The target is a putative thioredoxin from Lysobacter, possibly a single domain of the full protein.

Target sequence: MNDGSHPRFFWQFPMRPIREKGLAEALPDDGRLRILFLWGKDCPNCDIAKGQILLTPERFVWPDVDWMHDNVYEDPGMGTHFGLHGIPAFFVFRGAKKLGRISQWPGTDAFVAAIEKLRAAPAPLDSLQELQG

The binder is a nanobody, numbered sequentially along its chain rather than by an antibody scheme.

Starting sequence: QVQLVESGGGLVQPGGSLRLSCAASGIIASIKAAGWYRQAPGKQRELVARSFSNGYIEYADSVKGRFTISRDNDKSTVYLQMNSLKPEDTAVYYCNIWPVLRDTGKVKGSWGQGTQVTVSS

In silico complex, binder last:
Amino acid sequence: MNDGSHPRFFWQFPMRPIREKGLAEALPDDGRLRILFLWGKDCPNCDIAKGQILLTPERFVWPDVDWMHDNVYEDPGMGTHFGLHGIPAFFVFRGAKKLGRISQWPGTDAFVAAIEKLRAAPAPLDSLQELQG
Amino acid sequence: QVQLVESGGGLVQPGGSLRLSCAASGIIASIKAAGWYRQAPGKQRELVARSFSNGYIEYADSVKGRFTISRDNDKSTVYLQMNSLKPEDTAVYYCNIWPVLRDTGKVKGSWGQGTQVTVSS
Repeated sequence: MNDGSHPRFFWQFPMRPIREKGLAEALPDDGRLRILFLWGKDCPNCDIAKGQILLTPERFVWPDVDWMHDNVYEDPGMGTHFGLHGIPAFFVFRGAKKLGRISQWPGTDAFVAAIEKLRAAPAPLDSLQELQG
Repeated sequence: QVQLVESGGGLVQPGGSLRLSCAASGIIASIKAAGWYRQAPGKQRELVARSFSNGYIEYADSVKGRFTISRDNDKSTVYLQMNSLKPEDTAVYYCNIWPVLRDTGKVKGSWGQGTQVTVSS
């Protein structure tokens, strides 16, 4: 059932493709979180992640979070950009600020809890410099 | 509950045009992603075009330059303009919309019932 292969997964889950060349433009300072999923072909742990997302996809889509992805075998500059040592990897941003990295698939509950924690974090200091609280 | 109603399908000659519409009913705050998919007889459902709320749009290679996806967020409606239609475009076309629900703030993907597009002499 779950083959994990592009394009089947990426057709069923709302995640836009990007390349390293376009990464900065994909990270505007608008207060939203962005999750960058780095994957490649012949990656069993990538396939496990894709399959578990498709079992309960509503748990992985938030109104204030945008998903992006890149096949690092087709775009080695992205792997170099992050100094990748393995896939899958998930990088979470708010604007251009990298808030965290999830390496390996930790399972649905752990992944969702990690993203929920980042969603609850305050906006970057620059946007919170007003002296009212 | 969000319900999707597709319209605009039909029979058309090669080279013709059709415009598909997909209207989402229900209490929707916004649309996070919306797209059109198609399933020809004996084939699996495939992506035709998809629009994201941030303005990113993707198309299947087989329809680039001929099809245009657009949306009217105020009407919660997604359109697919199909020009220069070919017999290979014959399929049931489905819309898929990921709405943000006003009452819960959650996002849950929904599928339409499908509309038949037939391109034949």

The site centres on two largely nonpolar stretches of the target, F10 to P17 and V61 to D66, with R32 alongside. At the start, binder framework residues Y37, E46 and L47 surround target W11, while R50, F52 and Y56 in CDR2 follow the rest of the first stretch. Binder K32 in CDR1 and W98, V100 and V107 in CDR3 cover the second. All structures and binding effects described here are computed, and would need experiments to confirm them.

## Mutant 1: K32W

The CDR1 replacement K32W is predicted to improve binding. The lysine forms a salt bridge with target D66 but also sits near the positive charge of target R32. Tryptophan keeps the hydrogen bonds to the target backbone at W62 and V65 and adds packing against P14, P63 and W67. Better nonpolar contact and less repulsion probably outweigh the lost salt bridge. This mutant becomes the current lead.

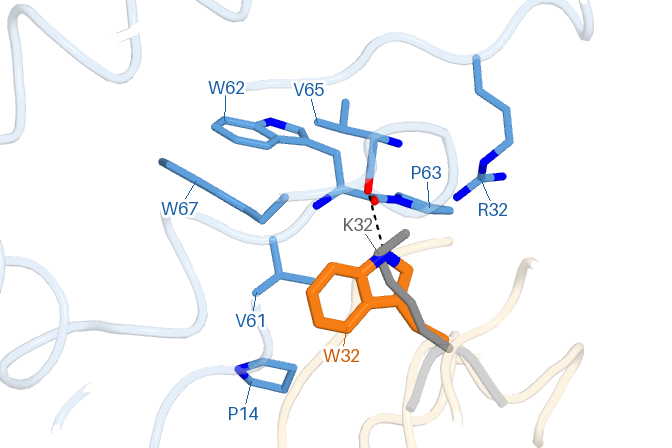
K32W, with the old side chain in gray, the new one in orange, and target residues including P14, R32, P63 and W67 in blue. Only one of the repeated predictions is pictured each time, with dashes for its possible hydrogen bonds; the text follows the consensus of the predictions, so the two can differ.

## Mutant 2: R50V/S53N/K108N

Together, R50V/S53N in CDR2 and K108N in CDR3 are predicted to be severely damaging. Valine loses the arginine's hydrogen bond to the backbone of target F10 and only grazes P14. Binder N53 bonds to the backbone of target P63 instead of to R32, and binder N108 brushes target E58. The loss at position 50 is a plausible cause, but this mutant cannot separate the replacements.

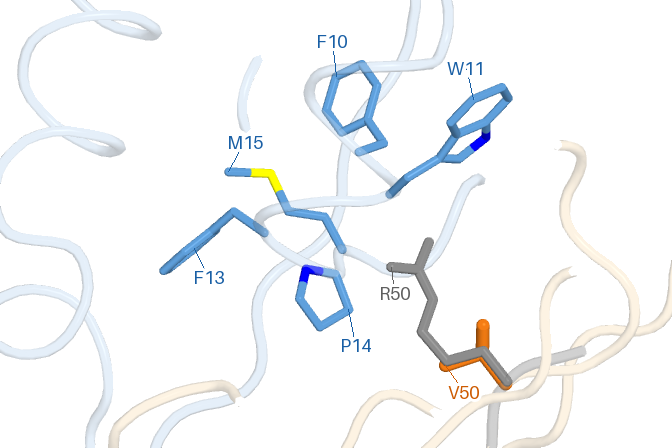
R50V beside target F10, F13 and P14.

## Mutant 3: S53D/Y56R/G105D

With S53D/Y56R/G105D, the nanobody is far less likely to bind, by the model. In the current lead, binder S53 hydrogen-bonds to target R32, Y56 rests against target R16, and G105 lies at the edge of target P63. The mutant cannot be placed reliably, so its contacts are unknown. An arginine next to target R16 could be repelled, though that is conjecture.

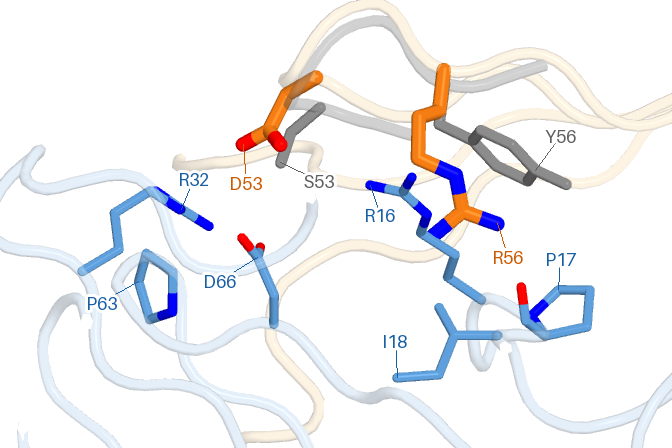
Y56R and S53D laid onto the earlier design's pose, near target R16, P17, R32 and D66.

## Mutant 4: R50I

The single CDR2 replacement R50I is predicted to impair binding. Isoleucine still lies against target P14, but its hydrocarbon side chain cannot donate a hydrogen bond to the F10 backbone. Binder A33 also loses touch with target P14. Nonpolar contact alone seems insufficient at position 50, and the arginine stays.

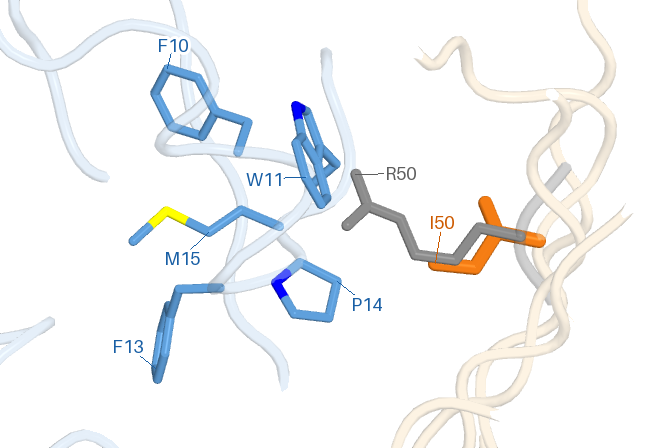
R50I with target F10, W11 and P14.

## Mutant 5: E58Y

E58Y, in the binder's CDR2, is predicted to be tolerated, with no clear change. The glutamate leans on target P17, whereas the tyrosine finds no lasting partner. That contact appears to contribute little, and the current lead is kept.

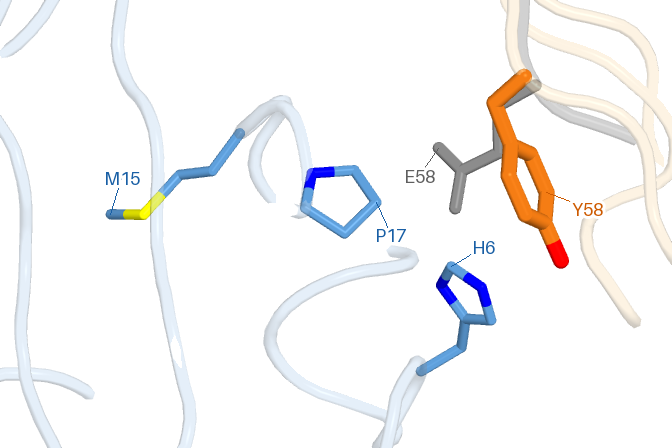
Binder E58Y near target H6, M15 and P17.

## Mutant 6: R50W

The model makes R50W much less likely to bind. As with isoleucine, contact with target P14 survives, the hydrogen bond to target F10 disappears, and binder A33 no longer meets P14. The larger penalty may reflect the difficulty of fitting a rigid ring where a flexible arginine lies, although the contacts do not show this.

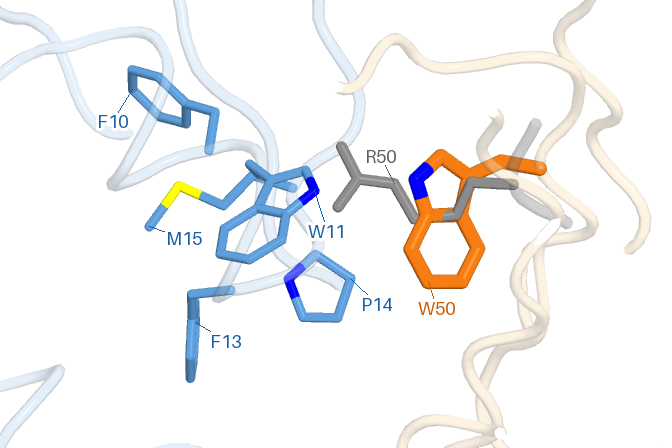
R50W alongside target F10, F13 and P14.

## Mutant 7: W98F

In CDR3, W98F is predicted to be tolerated, leaving binding about the same. The tryptophan spans target F13, P14, P57 and V61, while the smaller phenylalanine meets Q12 and P14. Binder W32 loses its hydrogen bonds to the target backbone, but new contacts appear, including binder R45 with target W11 and binder N54 with target D66. These may offset the losses. The current lead retains W98.

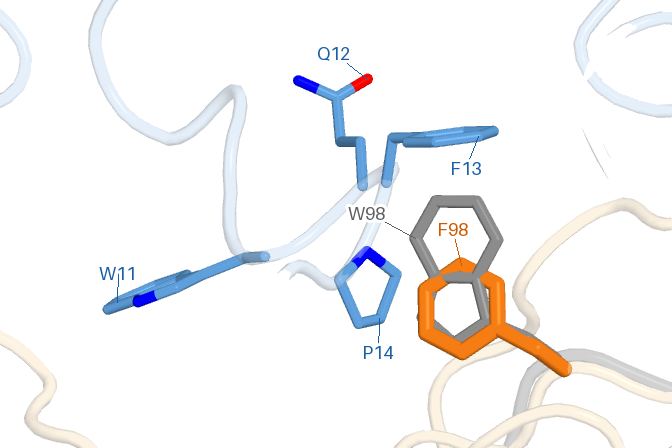
W98F with the old binder laid onto the new pose, showing target W11, Q12, F13 and P14.

## Mutant 8: S53G/D103R/G109N

The combination S53G/D103R/G109N is predicted to be advantageous. Glycine at 53 gives up a hydrogen bond to target R32, and position 103 in CDR3 has no stable contact before or after. Binder N109, unlike the glycine it replaces, packs against target E58 and makes a backbone hydrogen bond with it. This added foothold is the most visible explanation, but no replacement is tested alone. All three pass into the current lead.

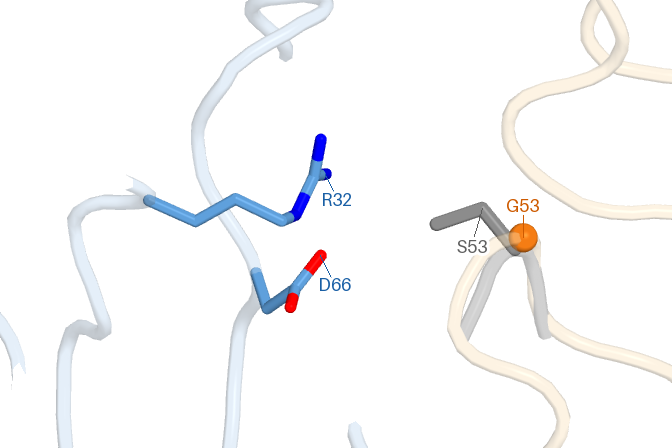
S53G near target R32 and D66.

## Mutant 9: A33K

A33K in CDR1 is predicted to impair binding sharply. The lysine keeps the alanine's contact with target P14 and gains a salt bridge with D66, but it also approaches target R32. This recalls the starting lysine at binder position 32. Repulsion, or the crowding of a long charged side chain, may cost more than the salt bridge returns.

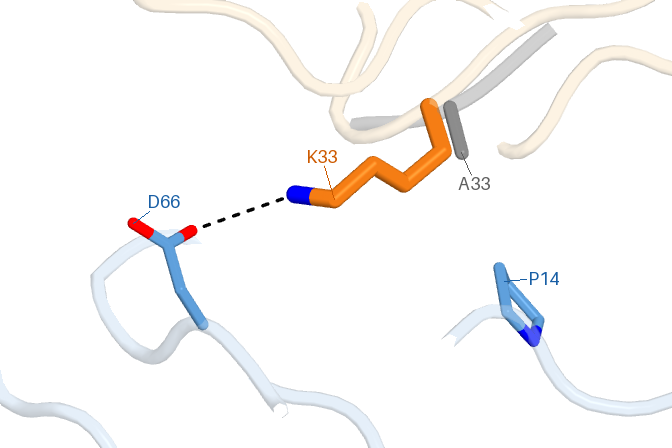
A33K with target P14 and D66.

## Mutant 10: Y56F

Predicted binding is essentially unchanged by Y56F in CDR2. Either ring lies against target R16 and P17, which suggests that the aromatic surface does the work and the hydroxyl is dispensable. With nothing gained, tyrosine remains in the current lead.

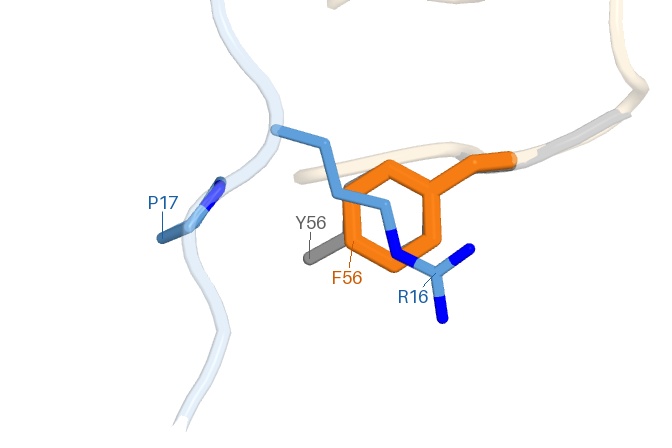
Y56F beside target R16 and P17.

## Mutant 11: V107K

The CDR3 replacement V107K is predicted to be highly damaging. Valine sits on target V61 and P63, a nonpolar patch poorly suited to a charge, and the lysine makes no persistent contact. The nanobody shifts, and its W32 loses target P63 along with the backbone hydrogen bonds at W62 and V65. The valine probably helps seat both CDR loops on this stretch.

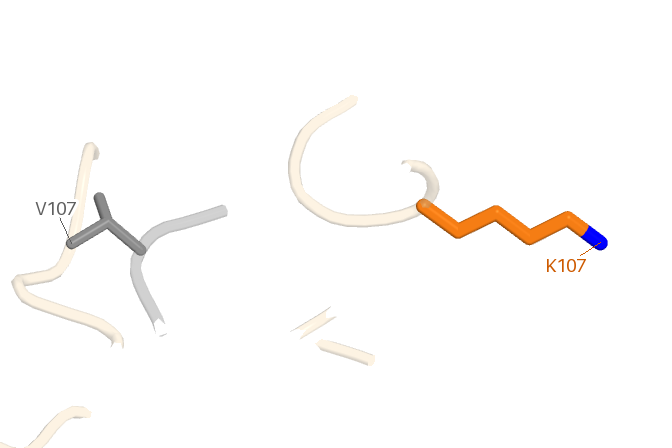
V107K with the old binder laid onto the new pose and no target residue close enough to draw.

## Mutant 12: G105V

G105V, also in CDR3, leaves the nanobody far less likely to bind, by the model. The glycine only skims target P63, so little direct contact is at stake. Yet with valine the binder moves, and its W32 parts from target W67 and loses its bonds to the W62 and V65 backbone. The loop may need glycine's small size or its unusual backbone freedom.

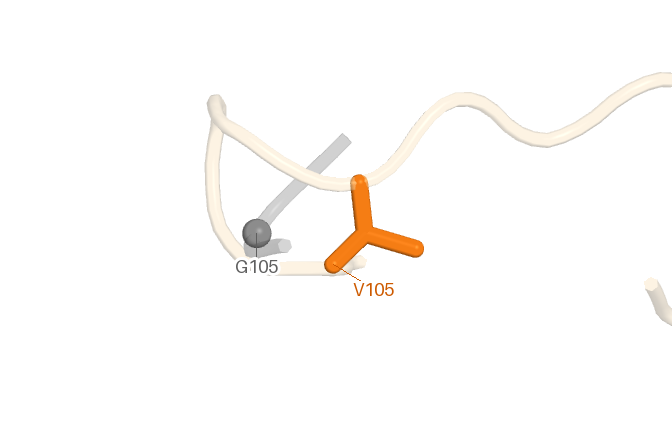
G105V with the old binder laid onto the new pose, where no target residue is near enough to appear.

## Mutant 13: W98F

Made in the current lead, which now carries S53G/D103R/G109N, W98F is predicted to impair binding. Phenylalanine holds on to target P14 and V61 but no longer reaches F13 or P57. No compensating contacts appear this time, which may explain the difference from mutant 7. A replacement tolerated in one background need not be tolerated in another.

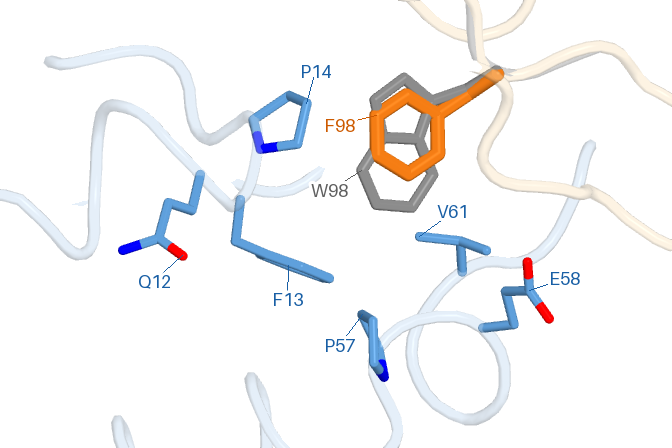
W98F among target F13, P14, P57 and V61.

## Mutant 14: R50G

A large loss of binding is predicted for R50G. In the current lead, the arginine hydrogen-bonds to the backbone of target F10 and W11 and rests on P14, and glycine does none of this. Since isoleucine and tryptophan also fall short, the likely requirement is a long side chain that can donate hydrogen bonds to backbone carbonyls.

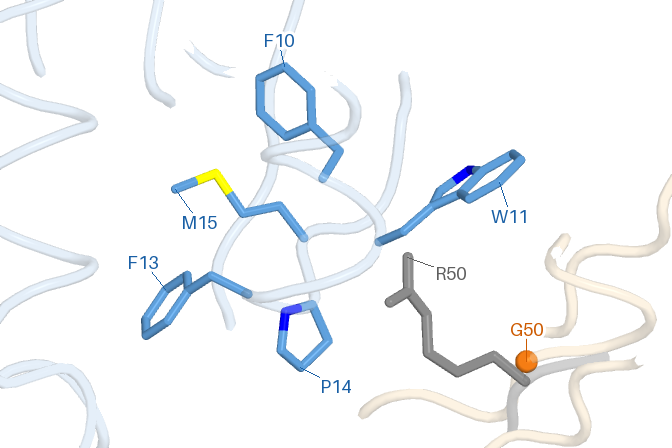
R50G facing target F10, W11 and P14.

## Mutant 15: G105E

G105E is predicted to be strongly damaging. A faint contact with target P63 gives way to an equally faint one with target E58, and the nanobody changes position. Binder W32 lets go of target P63 and of the backbone at W62 and V65. Charged and nonpolar replacements thus do similar harm, pointing to space or loop shape more than to charge.

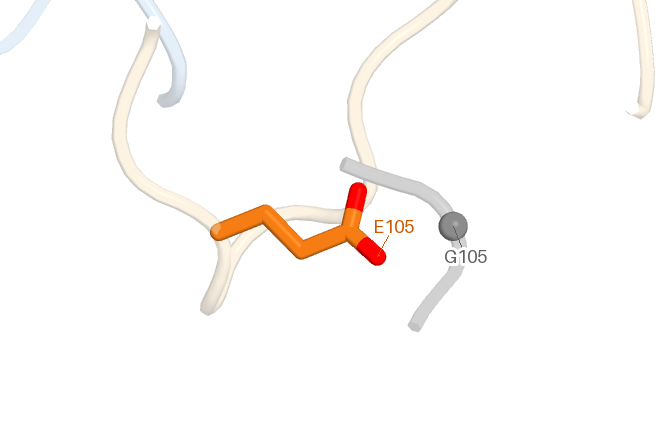
G105E with the old binder laid onto the new pose and no target residue within drawing range.

## Mutant 16: W32E/R50V/Y56F

By the model, W32E/R50V/Y56F is much less likely to bind, and no dependable bound arrangement emerges. Glutamate removes the ring that covers target P14, V61, P63 and W67, while valine removes the donor to the F10 and W11 backbone. Y56F is neutral alone, so suspicion falls on the other two replacements, in unknown proportion.

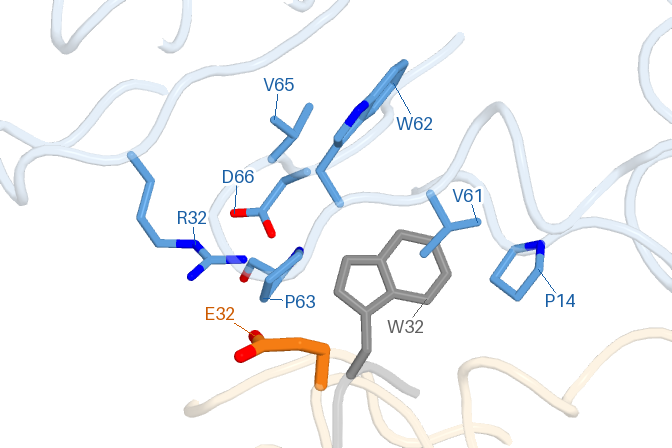
W32E laid onto the earlier design's pose, with target P14, R32, V61, P63 and D66.

## Mutant 17: W98I

W98I is predicted to impair binding severely. Of the tryptophan's target partners F13, P14, P57 and V61, isoleucine retains only P14. The binder settles differently, and its W32 loses target P63 and the nearby backbone hydrogen bonds. Isoleucine fares worse than phenylalanine, consistent with a need for a broad, flat ring here.

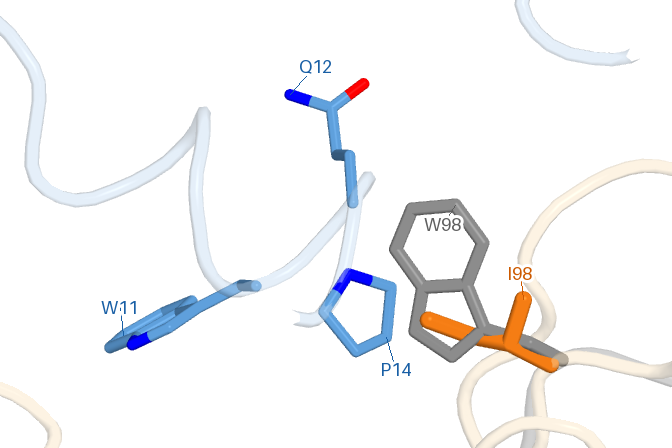
W98I with the old binder laid onto the new pose, near target W11, Q12 and P14.

## Mutant 18: W32Y

The CDR1 replacement W32Y is predicted to be advantageous. Tyrosine keeps the packing against target P14, V61 and P63 and the hydrogen bond to the V65 backbone, while giving up W67 and the bond to W62. Binder W98 and K108 now reach target E58. Binder R50 trades its backbone bond at target W11 for one at F13, and both it and A33 lose contact with target P14. The smaller ring may let the whole interface settle better, though these mixed changes give no single explanation. This mutant becomes the current lead.

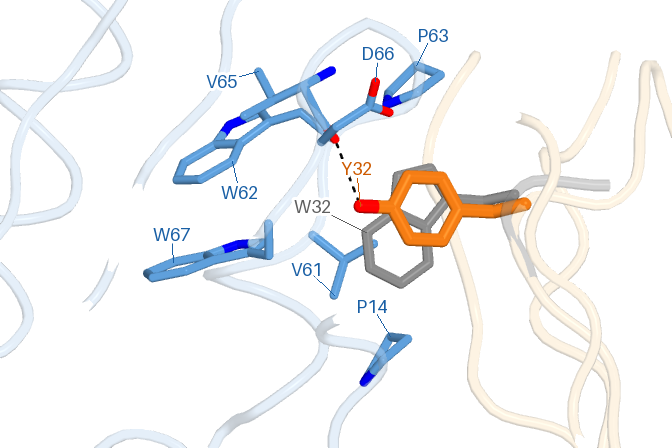
W32Y among target P14, V61, P63, V65 and W67.

## The resulting design and what the target favors

The best design overall carries K32Y/S53G/D103R/G109N relative to the start. By the model it is far more likely to bind than the starting nanobody, and its interface is predicted with confidence.

Final sequence: QVQLVESGGGLVQPGGSLRLSCAASGIIASIYAAGWYRQAPGKQRELVARSFGNGYIEYADSVKGRFTISRDNDKSTVYLQMNSLKPEDTAVYYCNIWPVLRRTGKVKNSWGQGTQVTVSS

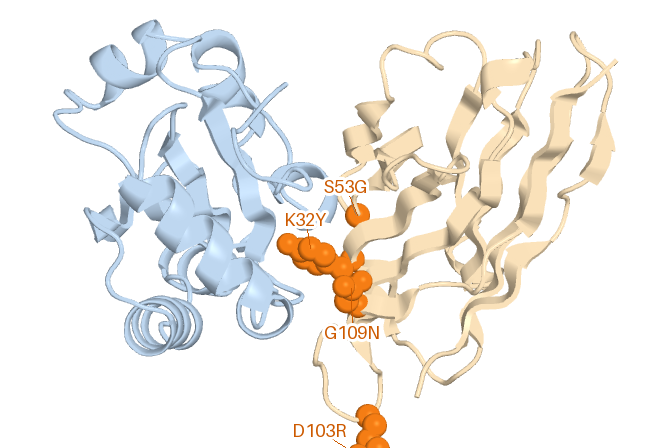
The whole final complex, with the target in pale blue, the binder in pale orange, and side chains that differ from the start as orange spheres.

The predictions favor aromatic coverage of the nonpolar surface around target P14, V61 and P63. At binder position 32, tyrosine does best, followed by tryptophan. Position 98 prefers tryptophan, with phenylalanine tolerated in only one background. Position 50 favors arginine over every alternative tried, apparently for its hydrogen bonds to the target backbone at F10 and F13. In CDR3, nonpolar V107 and small, flexible G105 appear to preserve the binder's placement.

Around this core, binder Y37, E46 and L47 enclose target W11, F52 covers target P14 to R16, and V100 meets target P63, although none of these is varied. Either tyrosine or phenylalanine suits binder position 56. Binder N109 and K108 extend the interface to target E58, the latter through a salt bridge, but N109 is supported only together with G53 and R103.

The predictions argue against lysine at binder positions 32 and 33, where pairing with target D66 also means approaching target R32. They likewise disfavor lysine at 107, an added side chain at 105, a smaller aliphatic residue at 98, and giving up the arginine at 50.